The binder covered one face of a β-sheet in S-adenosylmethionine decarboxylase proenzyme from Desulfobacterales. Two helices lay across this partly hydrophobic surface, and a short strand paired with the sheet's edge. All structures and outcomes here were computed, and none was tested experimentally.

Target sequence: MNSHEAVTQLNIDCYGCGGDLNNKDQIVRIAERAAKQVGATVLGSGSVSYPARGITAVVFLAESHILVSTYPEYRYAIVEIFMCNSQADPGECWTYLYDYLQPAQISINKEVHYVGNGNGLVLNKASRHIES

Starting binder, the first incumbent: RRPIRELKRRRAERTLEFLMVLFRNFGGRGGDDDDFDFDADDFDNADLDFSFYSSNRSAFLRRVRQARRYYRRRLRRLAR

Computed backbone of the complex, before any changes:
């Protein structure tokens, strides 16, 4: 890892999800597997579920995290993936969650944060709406 | 039937509360004991699960603290 790092933040709204939005253990497992498959180091995770009211799962990585929040009553989920670009592709990570959540439509917002030579992060991306 | 913005706000609150519980569970102590103001009843009937895989506890807690700060800022934005 060199002194010029960038963190990509994908924020994905998932609509009409056909997957099981109440199974926090499976969602954590998938998020951890996704991170490992793309080369990220998993430090730990946490999850909470409320019967029929959804779950929140967070997987912590060496430099970032993945969060999944579900709303089964609306068949809706929010996925937030933060990854260092030099180590992992958050888009590849997202495909594992996509396969599980099976959304009918998604909206992706991508932000890239640069850490250049001590100058701090510069926010630099626009939202994209992508139908699946 | 709530607006999508209110749904995101409610989830951000729950996420922040969840991260505070996680932080304390692994022995994290912030400077502010009173920033832990969630109602324990919010977790009634909740199934909480935590896993820690790294030997570097400080790195893990630093990531949890950073996530807490992110969701605190997000909650403030959603409250406007």
């Amino acid at each position: 890892m060199n002194s010029h790092e960038a963190v990509t933040q994908l924020n994905i709204d998932c609509y009409g999800c056909g997957g099981d939005l109440n199974n926090k253990d499976q969602i954590v497992r998938i998020a951890e597997r996704a991170a490992k498959q793309v080369g990220a180091t998993v430090l730990g995770s946490g999850s909470v579920s409320y019967p029929a009211r959804g779950i929140t799962a967070v997987v912590f990585l060496a430099e970032s995290h993945i969060l999944v929040s579900t709303y089964p009553e609306y068949r809706y989920a929010i996925v937030e993936i933060f990854m260092c670009n030099s180590q992992a592709d958050p888009g590849e990570c997202w495909t594992y969650l996509y396969d599980y959540l099976q959304p009918a439509q998604i909206s992706i917002n991508k932000e890239v944060h640069y850490v250049g030579n001590g100058n701090g992060l510069v926010l630099n991306k626009a939202s994209r709406h992508i139908e699946s | 039937r709530r607006p999508i913005r209110e749904l995101k706000r409610r989830r951000a609150e729950r996420t922040l509360e969840f991260l505070m519980v996680l932080f304390r569970n692994f022995g994290g102590r912030g400077g502010d004991d009173d920033d832990f103001d969630f109602d324990a009843d919010d977790f009634d009937n909740a199934d909480l699960d935590f896993s820690f895989y790294s030997s570097n506890r400080s790195a893990f807690l630093r990531r949890v603290r950073q996530a807490r700060r992110y969701y605190r800022r997000r909650l403030r934005r959603l409250a406007r």

The first design was L22H+D47W. Binder Leu22 had rested on target Phe60, while binder Asp47 formed a salt bridge with target Lys24 and backbone hydrogen bonds with Ser49. The variant was predicted to lose much of its affinity. It could not be placed reliably, perhaps because a hydrophobic contact and a charge pair were disturbed together.

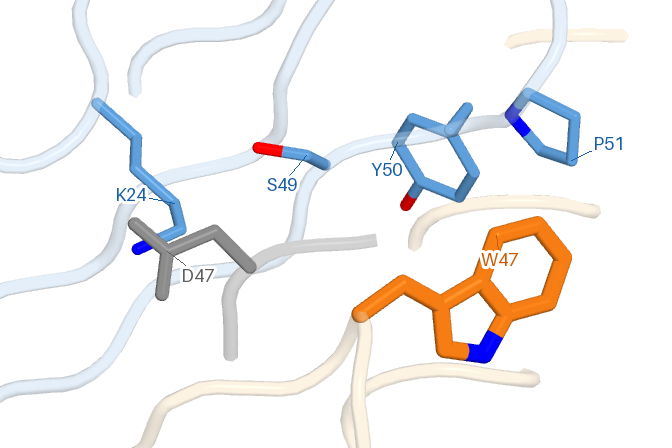
D47W beside target Lys24, Ser49, Tyr50 and Pro51, with the old side chain gray, the new one orange and target residues blue. Dashes in these pictures mark polar contacts in a single prediction; the discussion ignores those that don't recur across predictions.

D44E altered a binder loop residue with no stable target contact. It probably made no difference to predicted binding. The longer glutamate also found no partner, and the incumbent stayed.

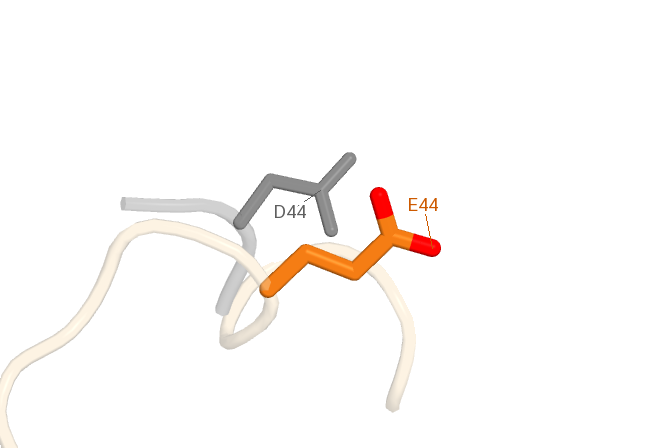
D44E, with no target residue near enough to be drawn.

In F18H+S54N+Y71F, binder Phe18 had covered target residues Gly46 to Val48 and Val58, Ser54 had paired with the backbone of target Leu43, and binder Tyr71 had hydrogen-bonded to target His65 and Glu80. The prediction flagged a possible large affinity loss. No dependable binding mode emerged. A polar ring on a hydrophobic patch or the missing tyrosine hydroxyl could have been responsible.

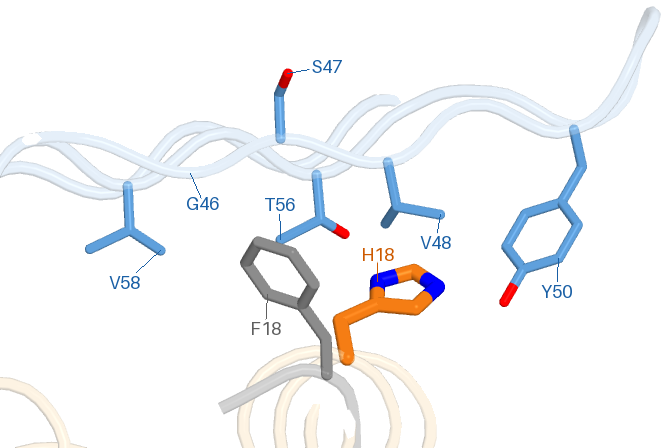
F18H laid onto the earlier pose, near target Gly46, Ser47, Val48 and Val58.

K8G+A46T+S51R replaced binder Lys8, which touched target Asp13 and Ile78; Ala46, which touched target Tyr50; and Ser51, which paired with the backbone of target Ser45. Against the incumbent, it likely tied on predicted binding and was not kept. Gly8 and Thr46 made no lasting contacts, suggesting that those lost were dispensable. Arg51 retained the pairing, which needs only main-chain atoms.

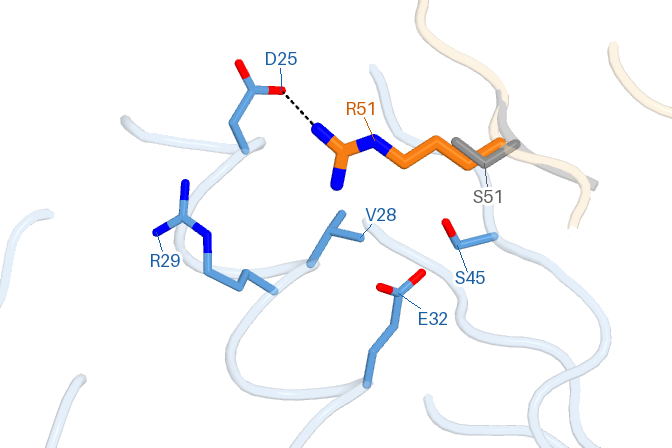
S51R near target Asp25, Arg29, Glu32 and Ser45.

R10Y+V64Y+Y71R changed binder Arg10, which grazed target Tyr71; Val64, which lay against target Phe60; and again the binder's Tyr71. The variant was expected to lose affinity heavily. Its placement was uncertain. A bulky ring at position 64 may have crowded the interface, or arginine may have replaced Tyr71 poorly against target Leu67.

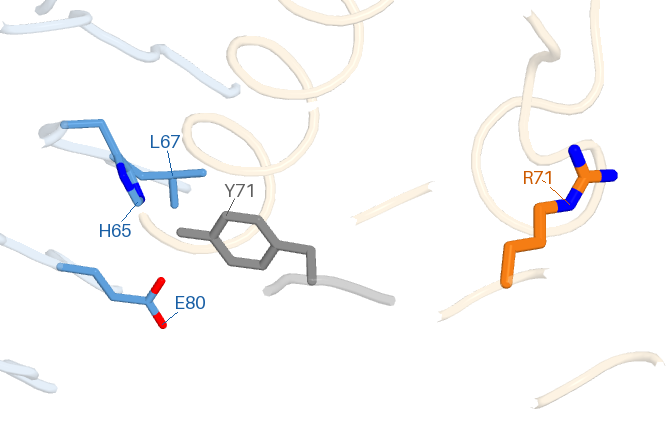
Y71R laid onto the earlier pose, near target His65, Leu67 and Glu80.

R63E reversed the charge of binder Arg63, which touched target Phe60 and Glu63 and hydrogen-bonded to the backbone of Ala62. It probably improved binding in the prediction, and became the incumbent. The glutamate kept the packing and bonded to the backbone of target Glu63 instead. Binder Ala67 reached target Phe60, and binder Arg11 gained a salt bridge with target Glu80, although binder Tyr71 lost its bond to His65. Charge alone would hardly favor one glutamate beside another, so the helices may have settled into a better fit.

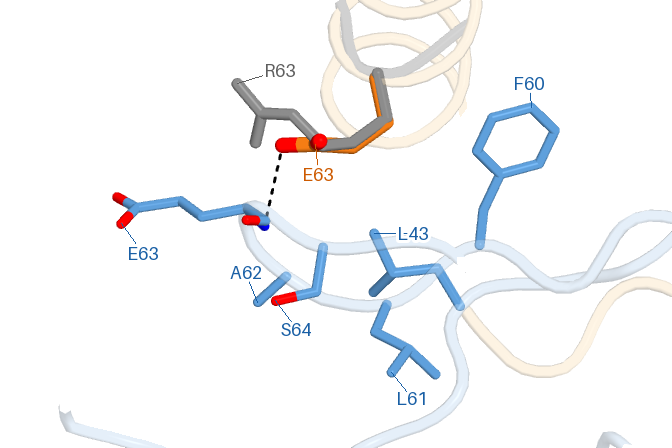
R63E beside target Phe60, Ala62 and Glu63.

I4R+R11H+D49N came next. Binder Ile4 had touched target Tyr76. Arg11 had lain among target Ser69, Tyr71, Ile78 and Glu80, forming its salt bridge there, and Asp49 had paired with target Ser47 close to the like-charged Asp25. The prediction flagged a possible affinity gain, and all three substitutions were carried forward. Arg4 only brushed target Tyr15, but His11 hydrogen-bonded to Ser69 and Glu80, and binder Arg14 gained contacts with target Ser69 and Tyr71. Asn49 kept the strand pairing. Relief of charge repulsion and a compact polar ring were both plausible causes, though neither was isolated.

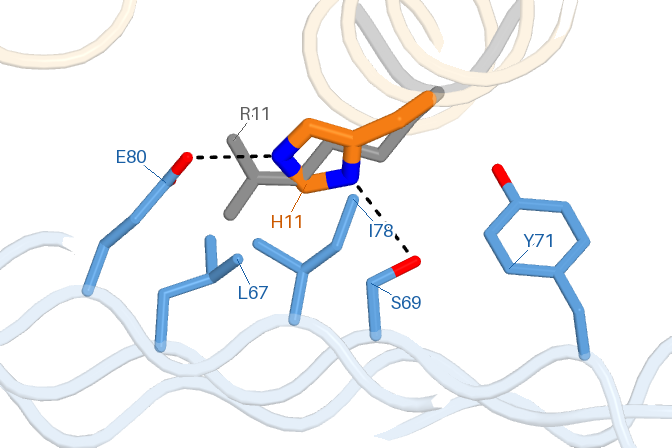
R11H among target Ser69, Tyr71, Ile78 and Glu80.

A46E+E63H altered binder Ala46, which skimmed target Val48, Ser49 and Pro51, and the newly introduced Glu63 beside target Phe60. Against the incumbent, it likely lost on predicted binding. Glu46 found no partner, His63 bonded to the backbone of target Ala62 as arginine had, and binder Arg14 lost its bond to target Ser69. Other contacts were gained, so the cause remained unclear.

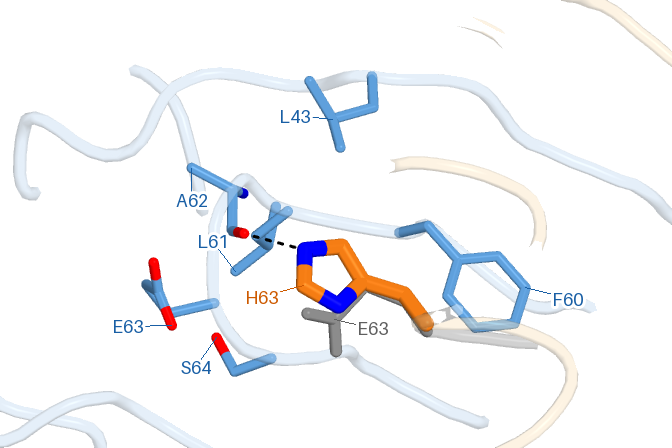
E63H beside target Phe60, Ala62 and Glu63.

F52L+R74H replaced binder Phe52, in slight contact with target Leu43 and Gly44, and Arg74, which formed a salt bridge with target Glu80. The variant was predicted to gain affinity and became the incumbent. Leu52 remained peripheral, and His74 made no steady contact. The contacts did not explain the gain, but the salt bridge appeared unnecessary.

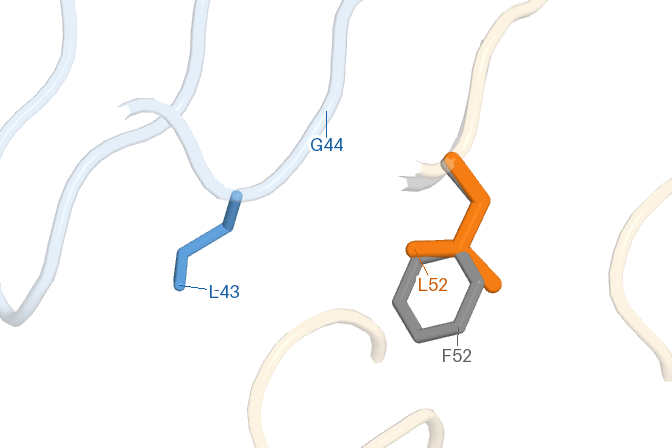
F52L near target Leu43 and Gly44.

D47N removed the charge from binder Asp47, the partner of target Lys24 at the start of the paired strand. It probably impaired predicted binding severely. The binder no longer had a well-defined position. Because asparagine nearly matches aspartate in shape, the charge itself seemed important, consistent with the earlier loss in the design containing D47W.

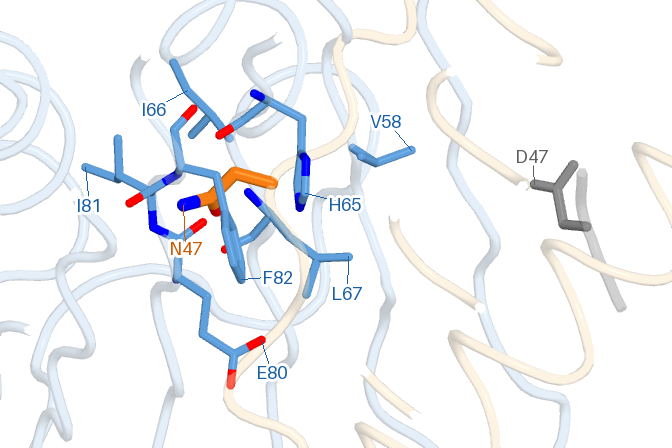
D47N laid onto the earlier pose, with target Val58, His65, Leu67, Glu80 and Phe82 among the residues drawn.

S51Q lengthened binder Ser51, whose backbone paired with target Ser45. The prediction pointed to little change in affinity, and the incumbent stayed. Glutamine preserved the pairing as arginine had, suggesting that this side chain mattered little.

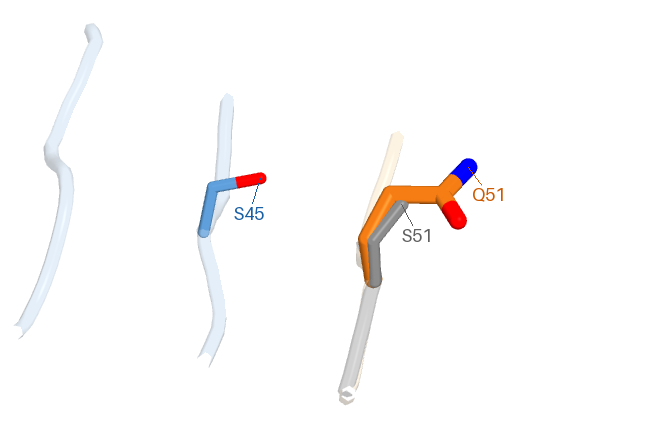
S51Q beside target Ser45.

In R4Y+L7Q+V64A, binder Arg4 had by now formed a hydrogen bond to target Tyr15, Leu7 had nestled against target Tyr71, Tyr74 and Tyr76, and Val64 had touched target Phe60. Against the incumbent, the design likely lost by a wide margin on predicted binding. Tyr4 made only glancing contacts, and Gln7 retained just Tyr76. Ala64 still reached target Phe60, but binder Leu19 and Ala67 no longer did. Hydrophobic packing seemed to have loosened at both sites.

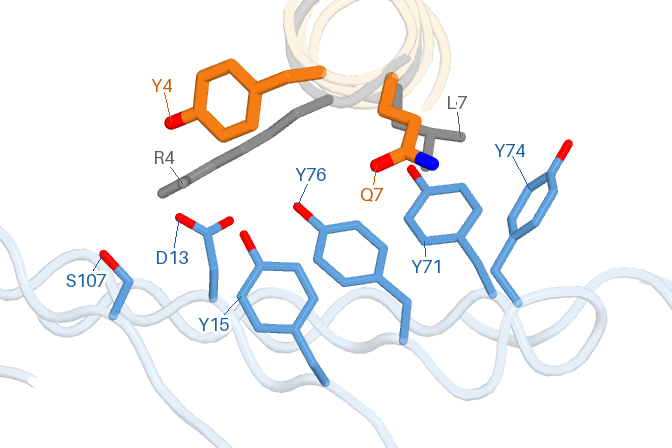
L7Q and R4Y near target Asp13, Tyr15, Tyr71, Tyr74 and Tyr76.

E63H+V64A+Y70R changed both of those second-helix neighbors of target Phe60, binder Glu63 and Val64, along with Tyr70, which hydrogen-bonded to target Gln9 and lay against Phe82. The variant was predicted to lose considerable affinity. Arg70 exchanged the Gln9 bond for a salt bridge with target Glu80. Meanwhile, binder His11 lost packing against target Ser69 and Glu80, and binder Thr15 left target Leu67. The changes may therefore have unseated the first helix.

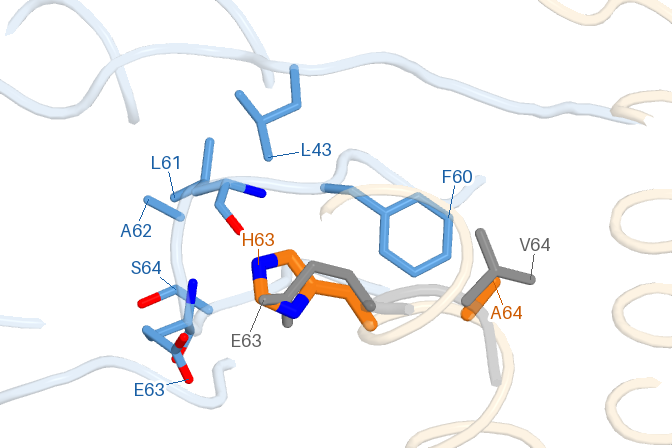
E63H and V64A near target Leu43, Phe60, Ala62 and Glu63.

L22Y+F50Y+Y70S replaced binder Leu22 on target Phe60, Phe50 on target Gly46, and Tyr70 on target Gln9 and Phe82. It probably weakened predicted binding greatly. No reliable complex was obtained. Tyrosine, like histidine before it, may have fitted position 22 poorly, but serine also removed an aromatic contact at position 70.

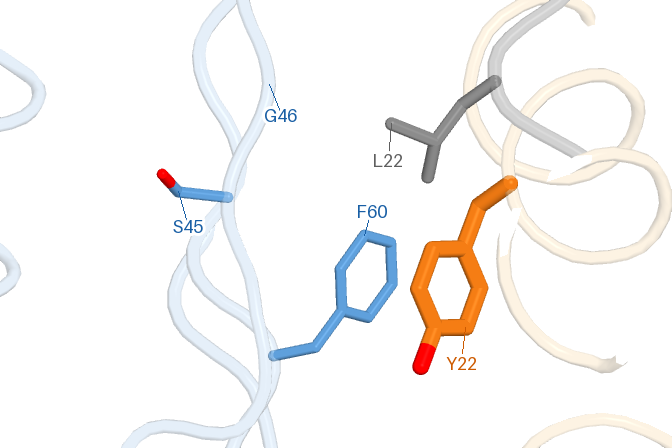
L22Y near target Ser45, Gly46 and Phe60.

N45V+H74E altered binder Asn45, which touched target Pro51, and His74, which had no steady partner. The prediction flagged a possible steep fall in affinity. The binder's position was again unresolved. Glu74 may have been repelled by target Glu80, or the branched valine may have strained the loop leading to Asp47.

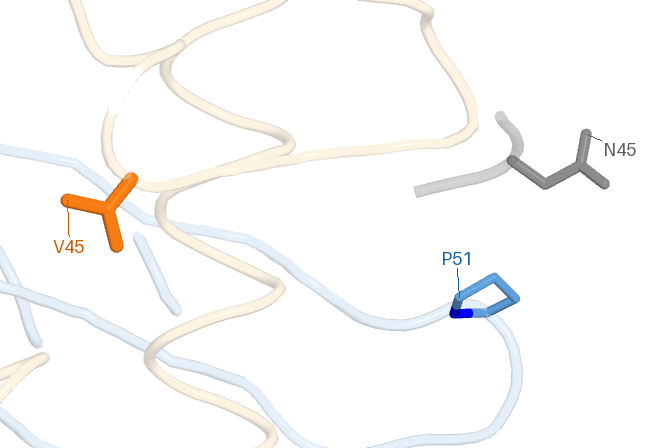
N45V laid onto the earlier pose, near target Pro51.

E63H+A67Q changed binder Glu63 and Ala67, both resting on target Phe60. Against the incumbent, it likely lost badly on predicted binding. His63 bonded to the backbone of target Leu61, and Gln67 left Phe60 to hydrogen-bond with target His65. Binder His11 and Thr15 again lost packing. The same losses had accompanied E63H+V64A+Y70R, casting suspicion on His63, although it was never tried alone.

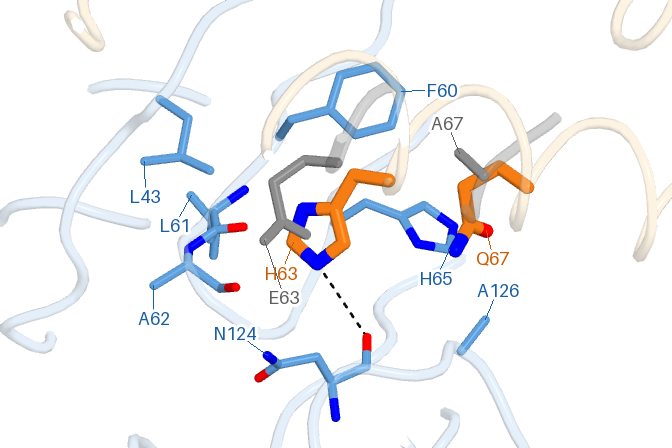
E63H and A67Q near target Phe60, Leu61, Ala62 and His65.

The best design overall carried I4R+R11H+D49N+F52L+R63E+R74H. It had a confidently modelled interface and was predicted to bind far better than the starting binder.

Final sequence: RRPRRELKRRHAERTLEFLMVLFRNFGGRGGDDDDFDFDADDFDNADLNFSLYSSNRSAFLREVRQARRYYRRHLRRLAR

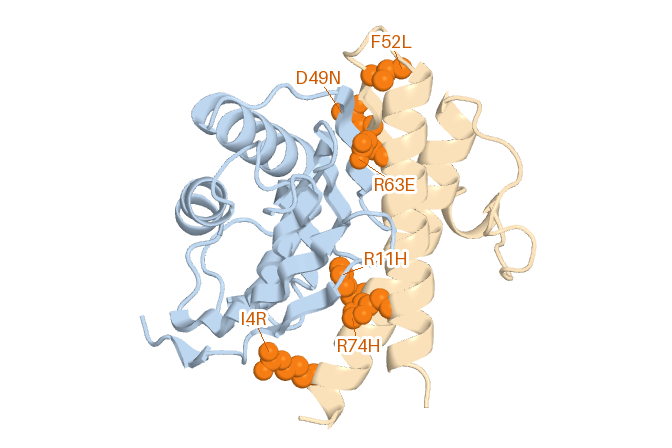
The final complex, with the target pale blue, the binder pale orange and the side chains that differ from the start as orange spheres.

For this target, the predictions favored a binder strand paired along target Leu43 to Ser49. The clearest requirement was a negative charge at binder position 47, facing target Lys24. Neutral Asn49 appeared to suit the vicinity of target Asp25, while position 51 tolerated varied polar side chains.

Across the sheet, they favored keeping hydrophobic residues: binder Leu7 against the target's tyrosines, Phe18 over target Val48 and Val58, and Leu19, Leu22, Phe60, Val64 and Ala67 around target Phe60. Glutamate was preferred at binder position 63. Binder His11, Tyr70 and Tyr71 combined ring packing with hydrogen bonds to target Ser69, Gln9 and Glu80.

The predictions argued against neutralizing Asp47 and, less firmly because those substitutions came in groups, against His63, Glu74, and polar or resized side chains at the hydrophobic contacts. An added salt bridge or hydrogen bond did not rescue designs that lost packing elsewhere.